The target was a bacterial N-acetyltransferase.

Target sequence: MERFEQPSASEEPSVTHNAEASRYEVRLGDELVGFVDYILSEGRITFTHTEIDPSFEGRGLGSALIRGALDDVAANPEARRVQPLCPFVKGWMQRHPEYLELARR

Starting nanobody, numbered sequentially along the chain: DVQLVESGGGLVQAGGSLRLSCAASGFTSNVYLLYWGRQAPGKGREWVSGIFVENDETYYADSVKGRFTISRDNAKNTLYLQMNNLKPEDTALYYCARRVRSLEGQHYWGQGTQVTVSS

The predicted pose of the binder on its target:
């Protein structure tokens, strides 16, 4: 497989919380390449849909997105319990058992 | 344009029933989730029940499971919430909402209909 080297800063995914849109977003540089939607309830954050731009699949962006989102939830003093209705988030948490604590709180 | 209008709220005694309706207009084909939320005085918004468009799977908050039933009528573009065995803690402004697949993150909400459950 031939691959082109890209500038390292533009290749590193960044995950940000967009509270106004009720989602976490993943970007490569300035380009929004994926998101995970949520809905808040008392003491709970429910993840409902995950999407990664098909042009960017196979780069671990979904994993980076979910890790970044769940790390932010874990650090939040509101201590919300995660309900992973989205199959992608559910599967990811099953493959990363150290995050299952967030669904049990 | 896009509009969601709730109806069916009111004052009801504990143990009673209400049926909420949410008429929608102006929506496109990108809707993936139809849901009811509620907001009690002094509390944040809370998810109550939803239907995923792709497979019609339904989900309920633990606090309403077994008492509330969500349904929809696609021909009328209307979402319903049948609420049975109502309790004072169900008192809230109930709103319907739709979520679309969009990079803009569009989240559409109605103005809500008040449900008040007296003891």
């Amino acid at each position: 497989m031939e691959r082109f080297e890209q500038p390292s800063a533009s290749e590193e995914p960044s995950v940000t919380h967009n509270a106004e849109a009720s989602r976490y977003e993943v970007r490569l540089g300035d380009e929004l390449v994926g998101f995970v939607d949520y809905i808040l309830s008392e003491g709970r954050i429910t993840f409902t849909h995950t999407e990664i731009d098909p042009s960017f699949e196979g780069r671990g962006l979904g994993s980076a997105l979910i890790r970044g989102a769940l790390d932010d939830v874990a650090a939040n003093p509101e201590a919300r319990r995660v309900q992973p209705l989205c199959p992608f988030v559910k599967g990811w948490m099953q493959r990363h058992p150290e995050y299952l604590e967030l669904a049990r709180r | 344009d896009v509009q969601l209008v709730e109806s069916g709220g009111g004052l009801v005694q504990a143990g009673g029933s209400l049926r909420l309706s949410c008429a929608a207009s102006g929506f496109t084909s990108n809707v993936y989730l139809l849901y009811w939320g509620r907001q009690a005085p002094g509390k944040g918004r809370e998810w109550v029940s939803g239907i995923f468009v792709e497979n019609d799977e339904t989900y309920y908050a633990d606090s309403v499971k077994g008492r509330f039933t969500i349904s929809r009528d696609n021909a009328k573009n209307t979402l319903y919430l049948q609420m049975n065995n109502l309790k004072p803690e169900d008192t809230a402004l109930y709103y319907c909402a739709r979520r679309v697949r969009s990079l803009e993150g569009q989240h559409y909400w109605g103005q809500g209909t008040q449900v008040t459950v007296s003891s």

Every structure and effect described here comes from a computed prediction of the interface, and none was measured.

The first step made two mutations in the nanobody, E to N at position 57 in CDR2 and G to P at position 105 in CDR3. E57 had no persistent contact with the target, and G105 only grazed target A21 and R23. As a result of the pair, predicted affinity was gained, and the variant became the current lead. N57 still had no partner, but P105 now rested against A21 and R23, and nanobody Y32 added packing on target D37. Proline may have supplied a small nonpolar surface while stiffening the loop, although its share cannot be separated from that of removing the charge at 57.

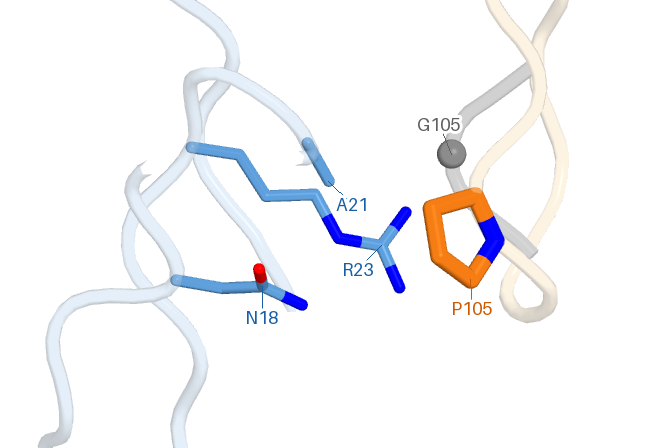
G to P at position 105 near target N18, A21 and R23, with the old residue in gray, the new one in orange and target residues in blue. Each close-up shows one of several predicted models, with close polar atoms joined by dashes; only those that persist from model to model count as bonds in the text.

Step two combined Y to T at position 32 in CDR1 with P to Y at position 105. Y32 had hydrogen-bonded to target D37 and T48 and lain against both and H49, while P105 sat on target A21 and R23. With these introduced, what we saw was much looser predicted binding. The model could not place the nanobody reliably. Threonine was probably too short to replace tyrosine, and a large ring at 105 may have crowded the target.

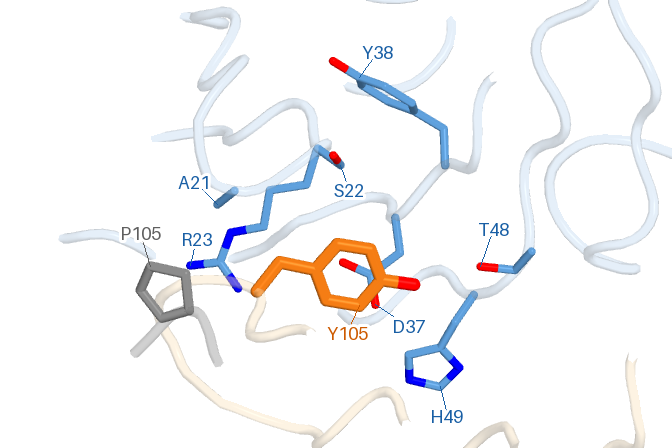
P to Y at position 105, overlaid on the earlier pose, with target residues including A21, S22 and R23.

Next came Y to K at position 32 and Y to V at position 35, both in CDR1. The first tyrosine had engaged target D37, T48 and H49, and the second had leaned on target I39. Set against the current lead, the variant's predicted affinity came out far behind, and no trustworthy complex emerged. Lysine could in principle pair with D37, but any such attraction apparently could not make up for two lost aromatic rings.

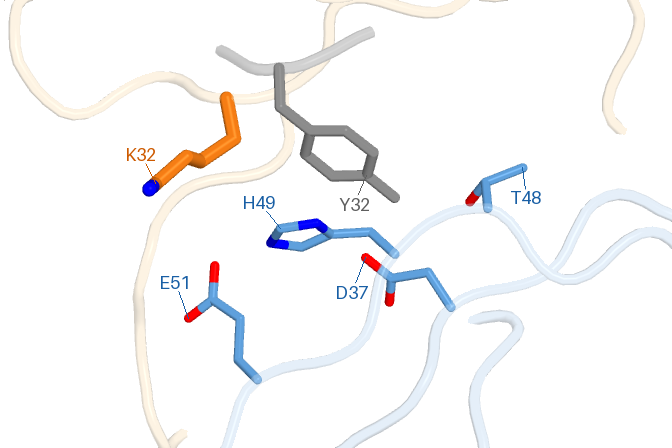
Y to K at position 32, with target D37, T48, H49 and E51.

Step four paired Y to Q at position 32 with L to V at position 103 in CDR3. Y32 had hydrogen-bonded to target D37 and T48; L103 had touched target L32 and F35 and made a backbone hydrogen bond to target R23. Against the current lead, the variant lost heavily on predicted affinity, and its placement was uncertain. Glutamine can hydrogen-bond but has no ring, and valine is shorter than leucine, so packing may have suffered at both sites.

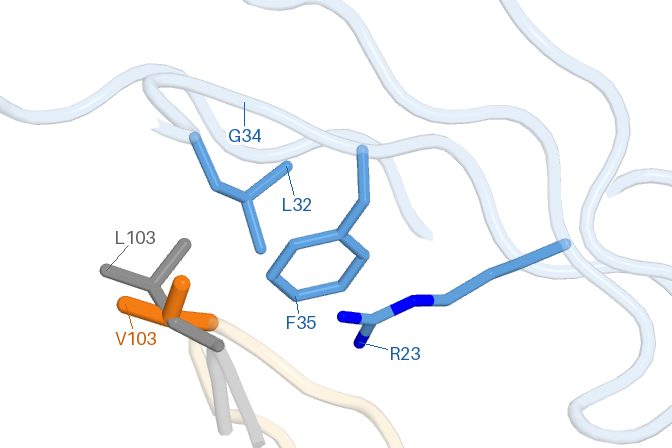
L to V at position 103, overlaid on the earlier pose, with target R23, L32, G34 and F35.

The fifth step made V to P at position 31 in CDR1 and F to L at position 52 in CDR2. V31 had no regular partner, whereas F52 lay against target T48. The predicted binding call was a large loss, with no dependable structure to inspect. Proline could have distorted the backbone beside nanobody Y32, leucine could have covered T48 less well, or both.

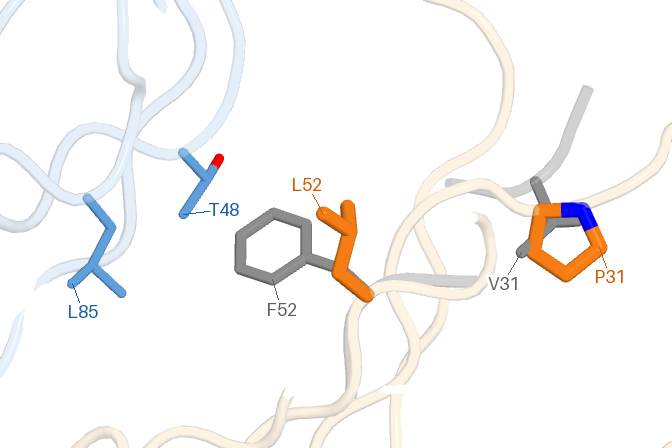
F to L at position 52 and V to P at position 31, overlaid on the earlier pose, with target T48 and L85.

Step six was a single mutation, Y to P at position 32, replacing the side chain that met target D37, T48 and H49. A great deal of predicted affinity was lost as a result, and the model settled on no clear binding mode. Here position 32 alone was responsible. Proline removes the ring and hydroxyl and also restricts the backbone, so lost contacts and an altered loop were both plausible causes.

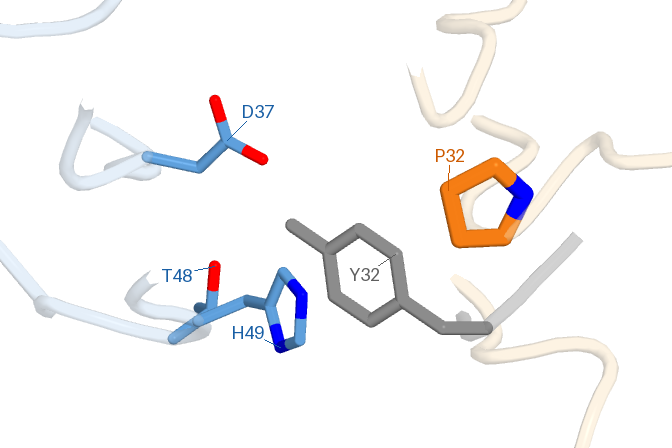
Y to P at position 32, with target D37, T48 and H49.

In step seven, L to Y at position 33 in CDR1 came with R to E at position 101 in CDR3. L33 had touched target T48, and R101 had lain along target H49. Introducing them gave far looser modelled binding and no credible pose. The charge reversal may have been unfavorable near the target's acidic D37 and E51, and tyrosine may have been too bulky at 33.

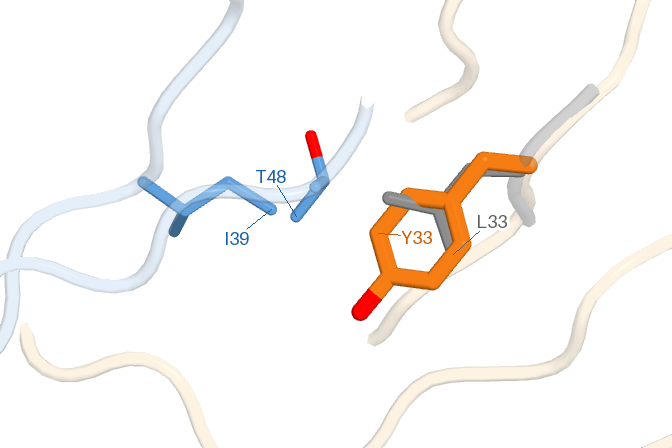
L to Y at position 33, overlaid on the earlier pose, with target I39 and T48.

Step eight made L to F at position 103, where the leucine side chain had contacted target L32 and F35. The variant's predicted affinity came out ahead of the current lead's, and it took over as lead, carrying N57 and P105 along. F103 kept the backbone hydrogen bond to target R23 and spread across target L32, V33, G34, F35, E51 and D53. Glycine leaves a strand's backbone exposed, so the surface around G34 probably suited a flat ring better than a branched side chain. That apparently outweighed the packing lost between nanobody Y32 and target D37, and between nanobody L33 and target T48.

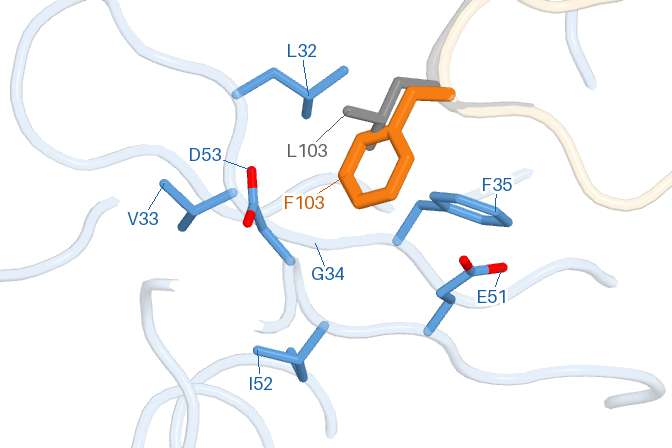
L to F at position 103, with target L32 through F35 and E51 through D53.

The ninth step joined V to P at position 31 with R to L at position 101. V31 had made no lasting contact, and R101 had rested on target H49. Against the current lead, this variant lost on computed affinity by a wide margin. Its pose was too uncertain to yield contacts, leaving a constrained CDR1 and the missing positive charge as possible explanations.

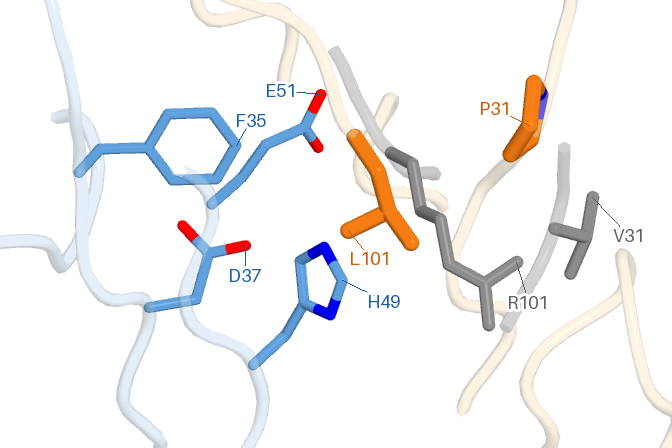
R to L at position 101 and V to P at position 31, with target F35, D37, H49 and E51.

Step ten again made R to L at position 101, beside target H49, now with E to N at position 54, a CDR2 site without a consistent partner. The predicted call was a loss. L101 still touched H49, and N54 remained unengaged. Nanobody L33 regained its packing on target T48, but framework D62 lost a salt bridge to target R81. Since the H49 contact survived, arginine's charge or reach may have mattered, though the mutation at 54 could also have contributed.

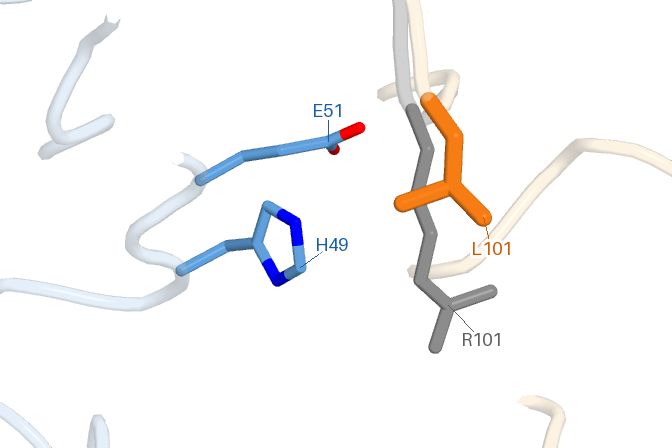
R to L at position 101, with target H49 and E51.

Step eleven brought V to P at position 31 together with F to I at position 52. V31 had no stable contact, while F52 in the current lead lay against target T48 and L85. As a result of these mutations, predicted affinity fell sharply. Neither new residue held on to the target, and framework W47 came away from target T46. Isoleucine seemed unable to span the surface the ring had covered, but the proline's cost could not be separated out.

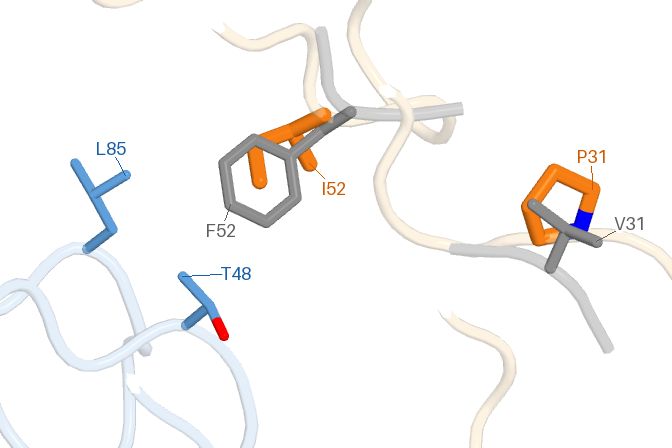
F to I at position 52 and V to P at position 31, with target T48 and L85.

The twelfth step combined L to D at position 34 in CDR1 with R to L at position 101. Of the old residues, only R101 had a steady partner, target H49. With both in place, we saw much looser predicted binding. L101 kept that contact and D34 made none. Elsewhere, nanobody W47 lost its main-chain hydrogen bond with target L40, nanobody F52 left target L85, and nanobody E46 moved away from the similarly charged target E42. Position 34 probably points into the nanobody core, where a buried carboxylate could have unsettled the binding face.

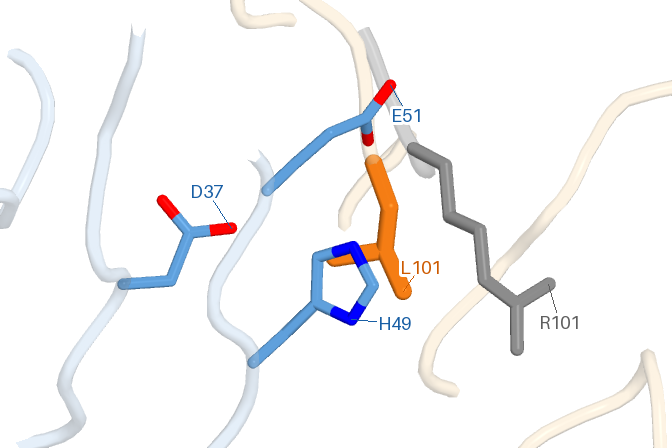
R to L at position 101, with target D37, H49 and E51.

Step thirteen made Y to S at position 59 in CDR2 and R to L at position 101, replacing residues that had touched target L85 and H49, respectively. Set against the current lead, modelled affinity came out far behind. Both new residues retained those partners; nanobody L33 picked up target T48, while nanobody W47 lost target T46. Smaller side chains may have buried less surface, but the contacts alone did not explain so large a drop.

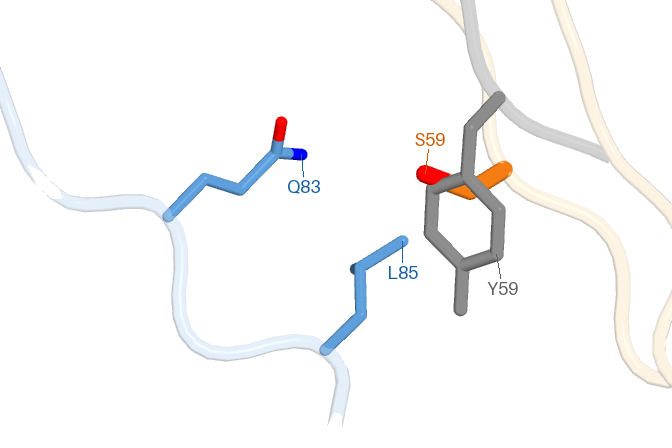
Y to S at position 59, with target Q83 and L85.

Then came L to W at position 33 and F to H at position 52. L33 had only brushed target I39 and T48, whereas F52 had covered target T48 and L85. Against the current lead, the variant lost badly on predicted affinity. W33 did reach I39 and L85, but H52 held no contact, and nanobody W47 parted from target T46. The tryptophan may have displaced its neighbors, or the more polar histidine may have been a poor substitute on this surface.

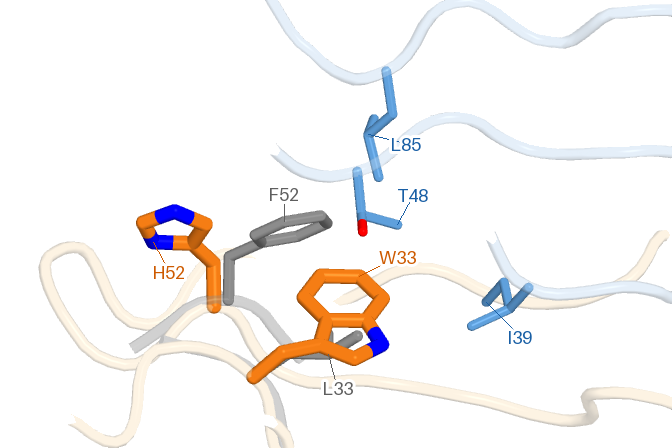
L to W at position 33 and F to H at position 52, with target I39, T48 and L85.

Step fifteen was T to N at position 58, a CDR2 residue with no sustained target contact. The predicted binding call was essentially no change, and the current lead was kept. N58 found no partner either, although nanobody W47 gained a backbone hydrogen bond to target S41. Exchanging small polar residues away from the interface probably left little to gain or lose.

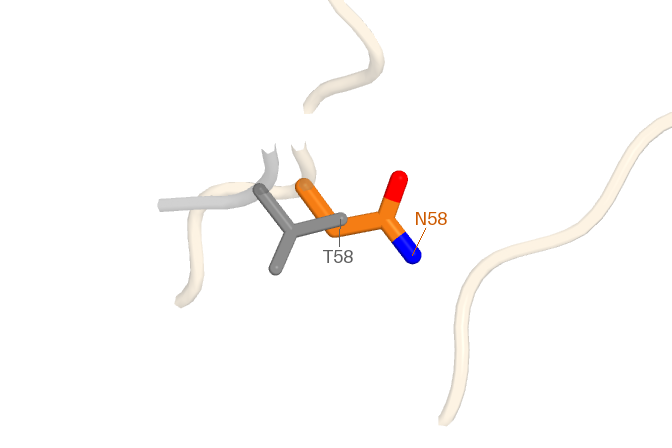
T to N at position 58, with no target residue near enough to be drawn.

Step sixteen changed two CDR3 neighbors, R to Y at position 99 and V to N at position 100. R99 had packed against target D37, formed a salt bridge with it, and hydrogen-bonded to the backbone of target A21 and Y38. V100 had only skimmed D37. Much predicted affinity was lost as a result, and the complex could not be modelled with confidence. Tyrosine lacks arginine's charge and multiple hydrogen-bond donors, which seemed the likelier cause, though N100 may have added to it.

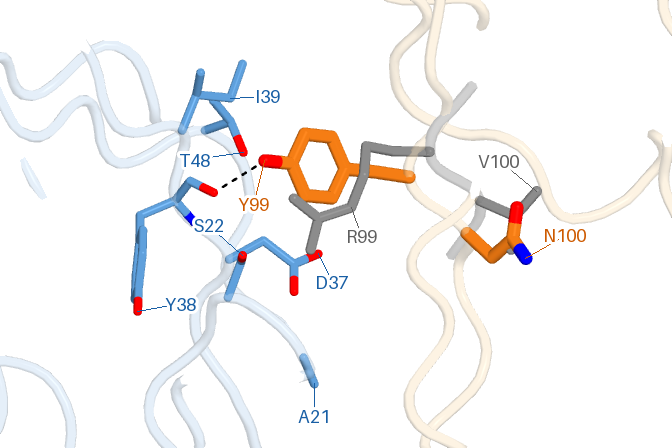
R to Y at position 99 and V to N at position 100, with target residues including A21, D37 and Y38.

Step seventeen made Y to S at position 59 on its own, removing the ring that had rested on target L85. What we saw on introducing it was looser predicted binding. S59 made only glancing contact with target Q83 and L85, nanobody W47 lost target T46, and nanobody E46 no longer sat near target E42. The ring probably provided useful nonpolar cover for L85. The drop was milder than in step thirteen, suggesting that leucine at 101 had carried its own cost there.

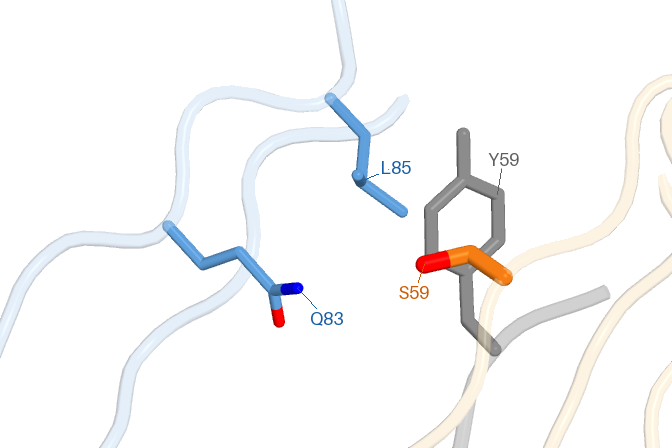
Y to S at position 59, shown beside target Q83 and L85.

In step eighteen, R to I at position 99 replaced the arginine that linked target D37 with the backbone of target A21 and Y38. The variant's computed affinity came out far behind the current lead's, with no convincing bound arrangement. This isolated position 99 as important to the prediction, presumably because a short hydrocarbon side chain could supply neither the salt bridge nor the hydrogen bonds.

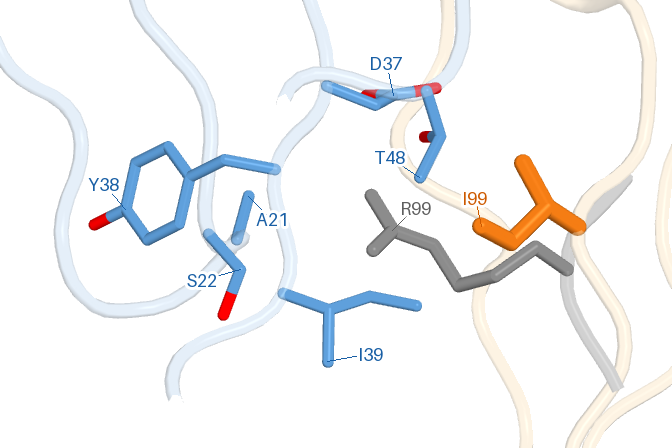
R to I at position 99, with target residues including A21, S22, D37 and Y38.

Step nineteen made F to P at position 103, where the ring had stretched over target L32 through F35, E51 and D53. Against the current lead, the variant lost heavily on predicted affinity. P103 preserved the backbone hydrogen bond to target R23 but none of the packing. The value of this position therefore seemed to lie largely in side-chain coverage, consistent with phenylalanine outperforming leucine.

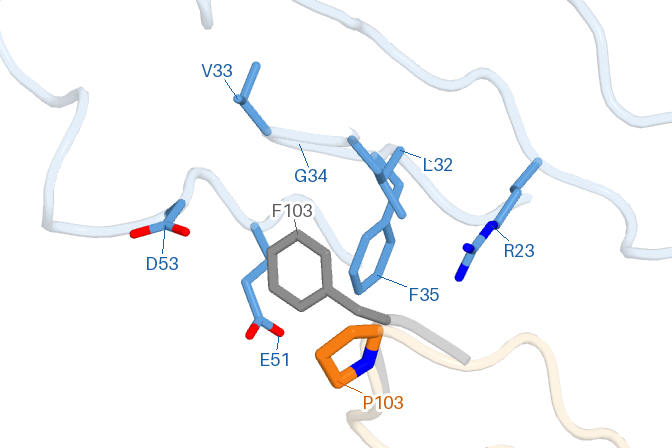
F to P at position 103, with target R23, L32 through F35, E51 and D53.

The best design overall was the one from step eight, carrying E to N at position 57, L to F at position 103 and G to P at position 105. Its predicted binding was far better than that of the starting nanobody, although the modelled interface was only moderately confident.

Final sequence: DVQLVESGGGLVQAGGSLRLSCAASGFTSNVYLLYWGRQAPGKGREWVSGIFVENDNTYYADSVKGRFTISRDNAKNTLYLQMNNLKPEDTALYYCARRVRSFEPQHYWGQGTQVTVSS

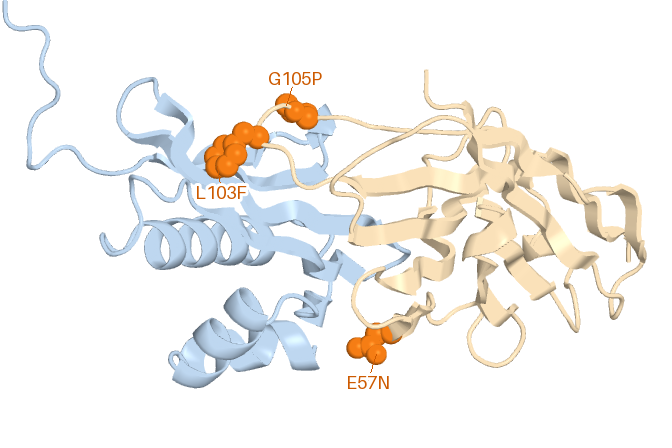
The whole final complex, with the target in pale blue, the nanobody in pale orange and side chains that differ from the start as orange spheres.

Taken together, the predictions favored a binder with a polar center flanked by aromatic packing. At the center, target D37 was met by an arginine at nanobody position 99, which also bonded to the target backbone, and a tyrosine at 32, which also engaged target T48 and H49. On one flank, a broad, flat side chain at 103 covered the target strand from L32 to F35; phenylalanine there was the only improvement traced to a single mutation. On the other, nanobody F52 and Y59 covered target L85, while nanobody Y35 and W47 lay against target I39. Framework D62 added salt bridges to target R44 and R81, though neither it nor W47 was varied.

With less certainty, because the evidence came from paired mutations, the predictions favored proline at 105 against target A21 and R23, arginine at 101 beside target H49, and retaining the rings at 35 and 52. They disfavored replacing R99 or Y32 and shrinking the side chains at 59 or 103. Proline at 31, a bulky aromatic at 33 and aspartate at 34 appeared only in pairs predicted to bind much more weakly, which made them choices to avoid even though their separate costs remained unknown.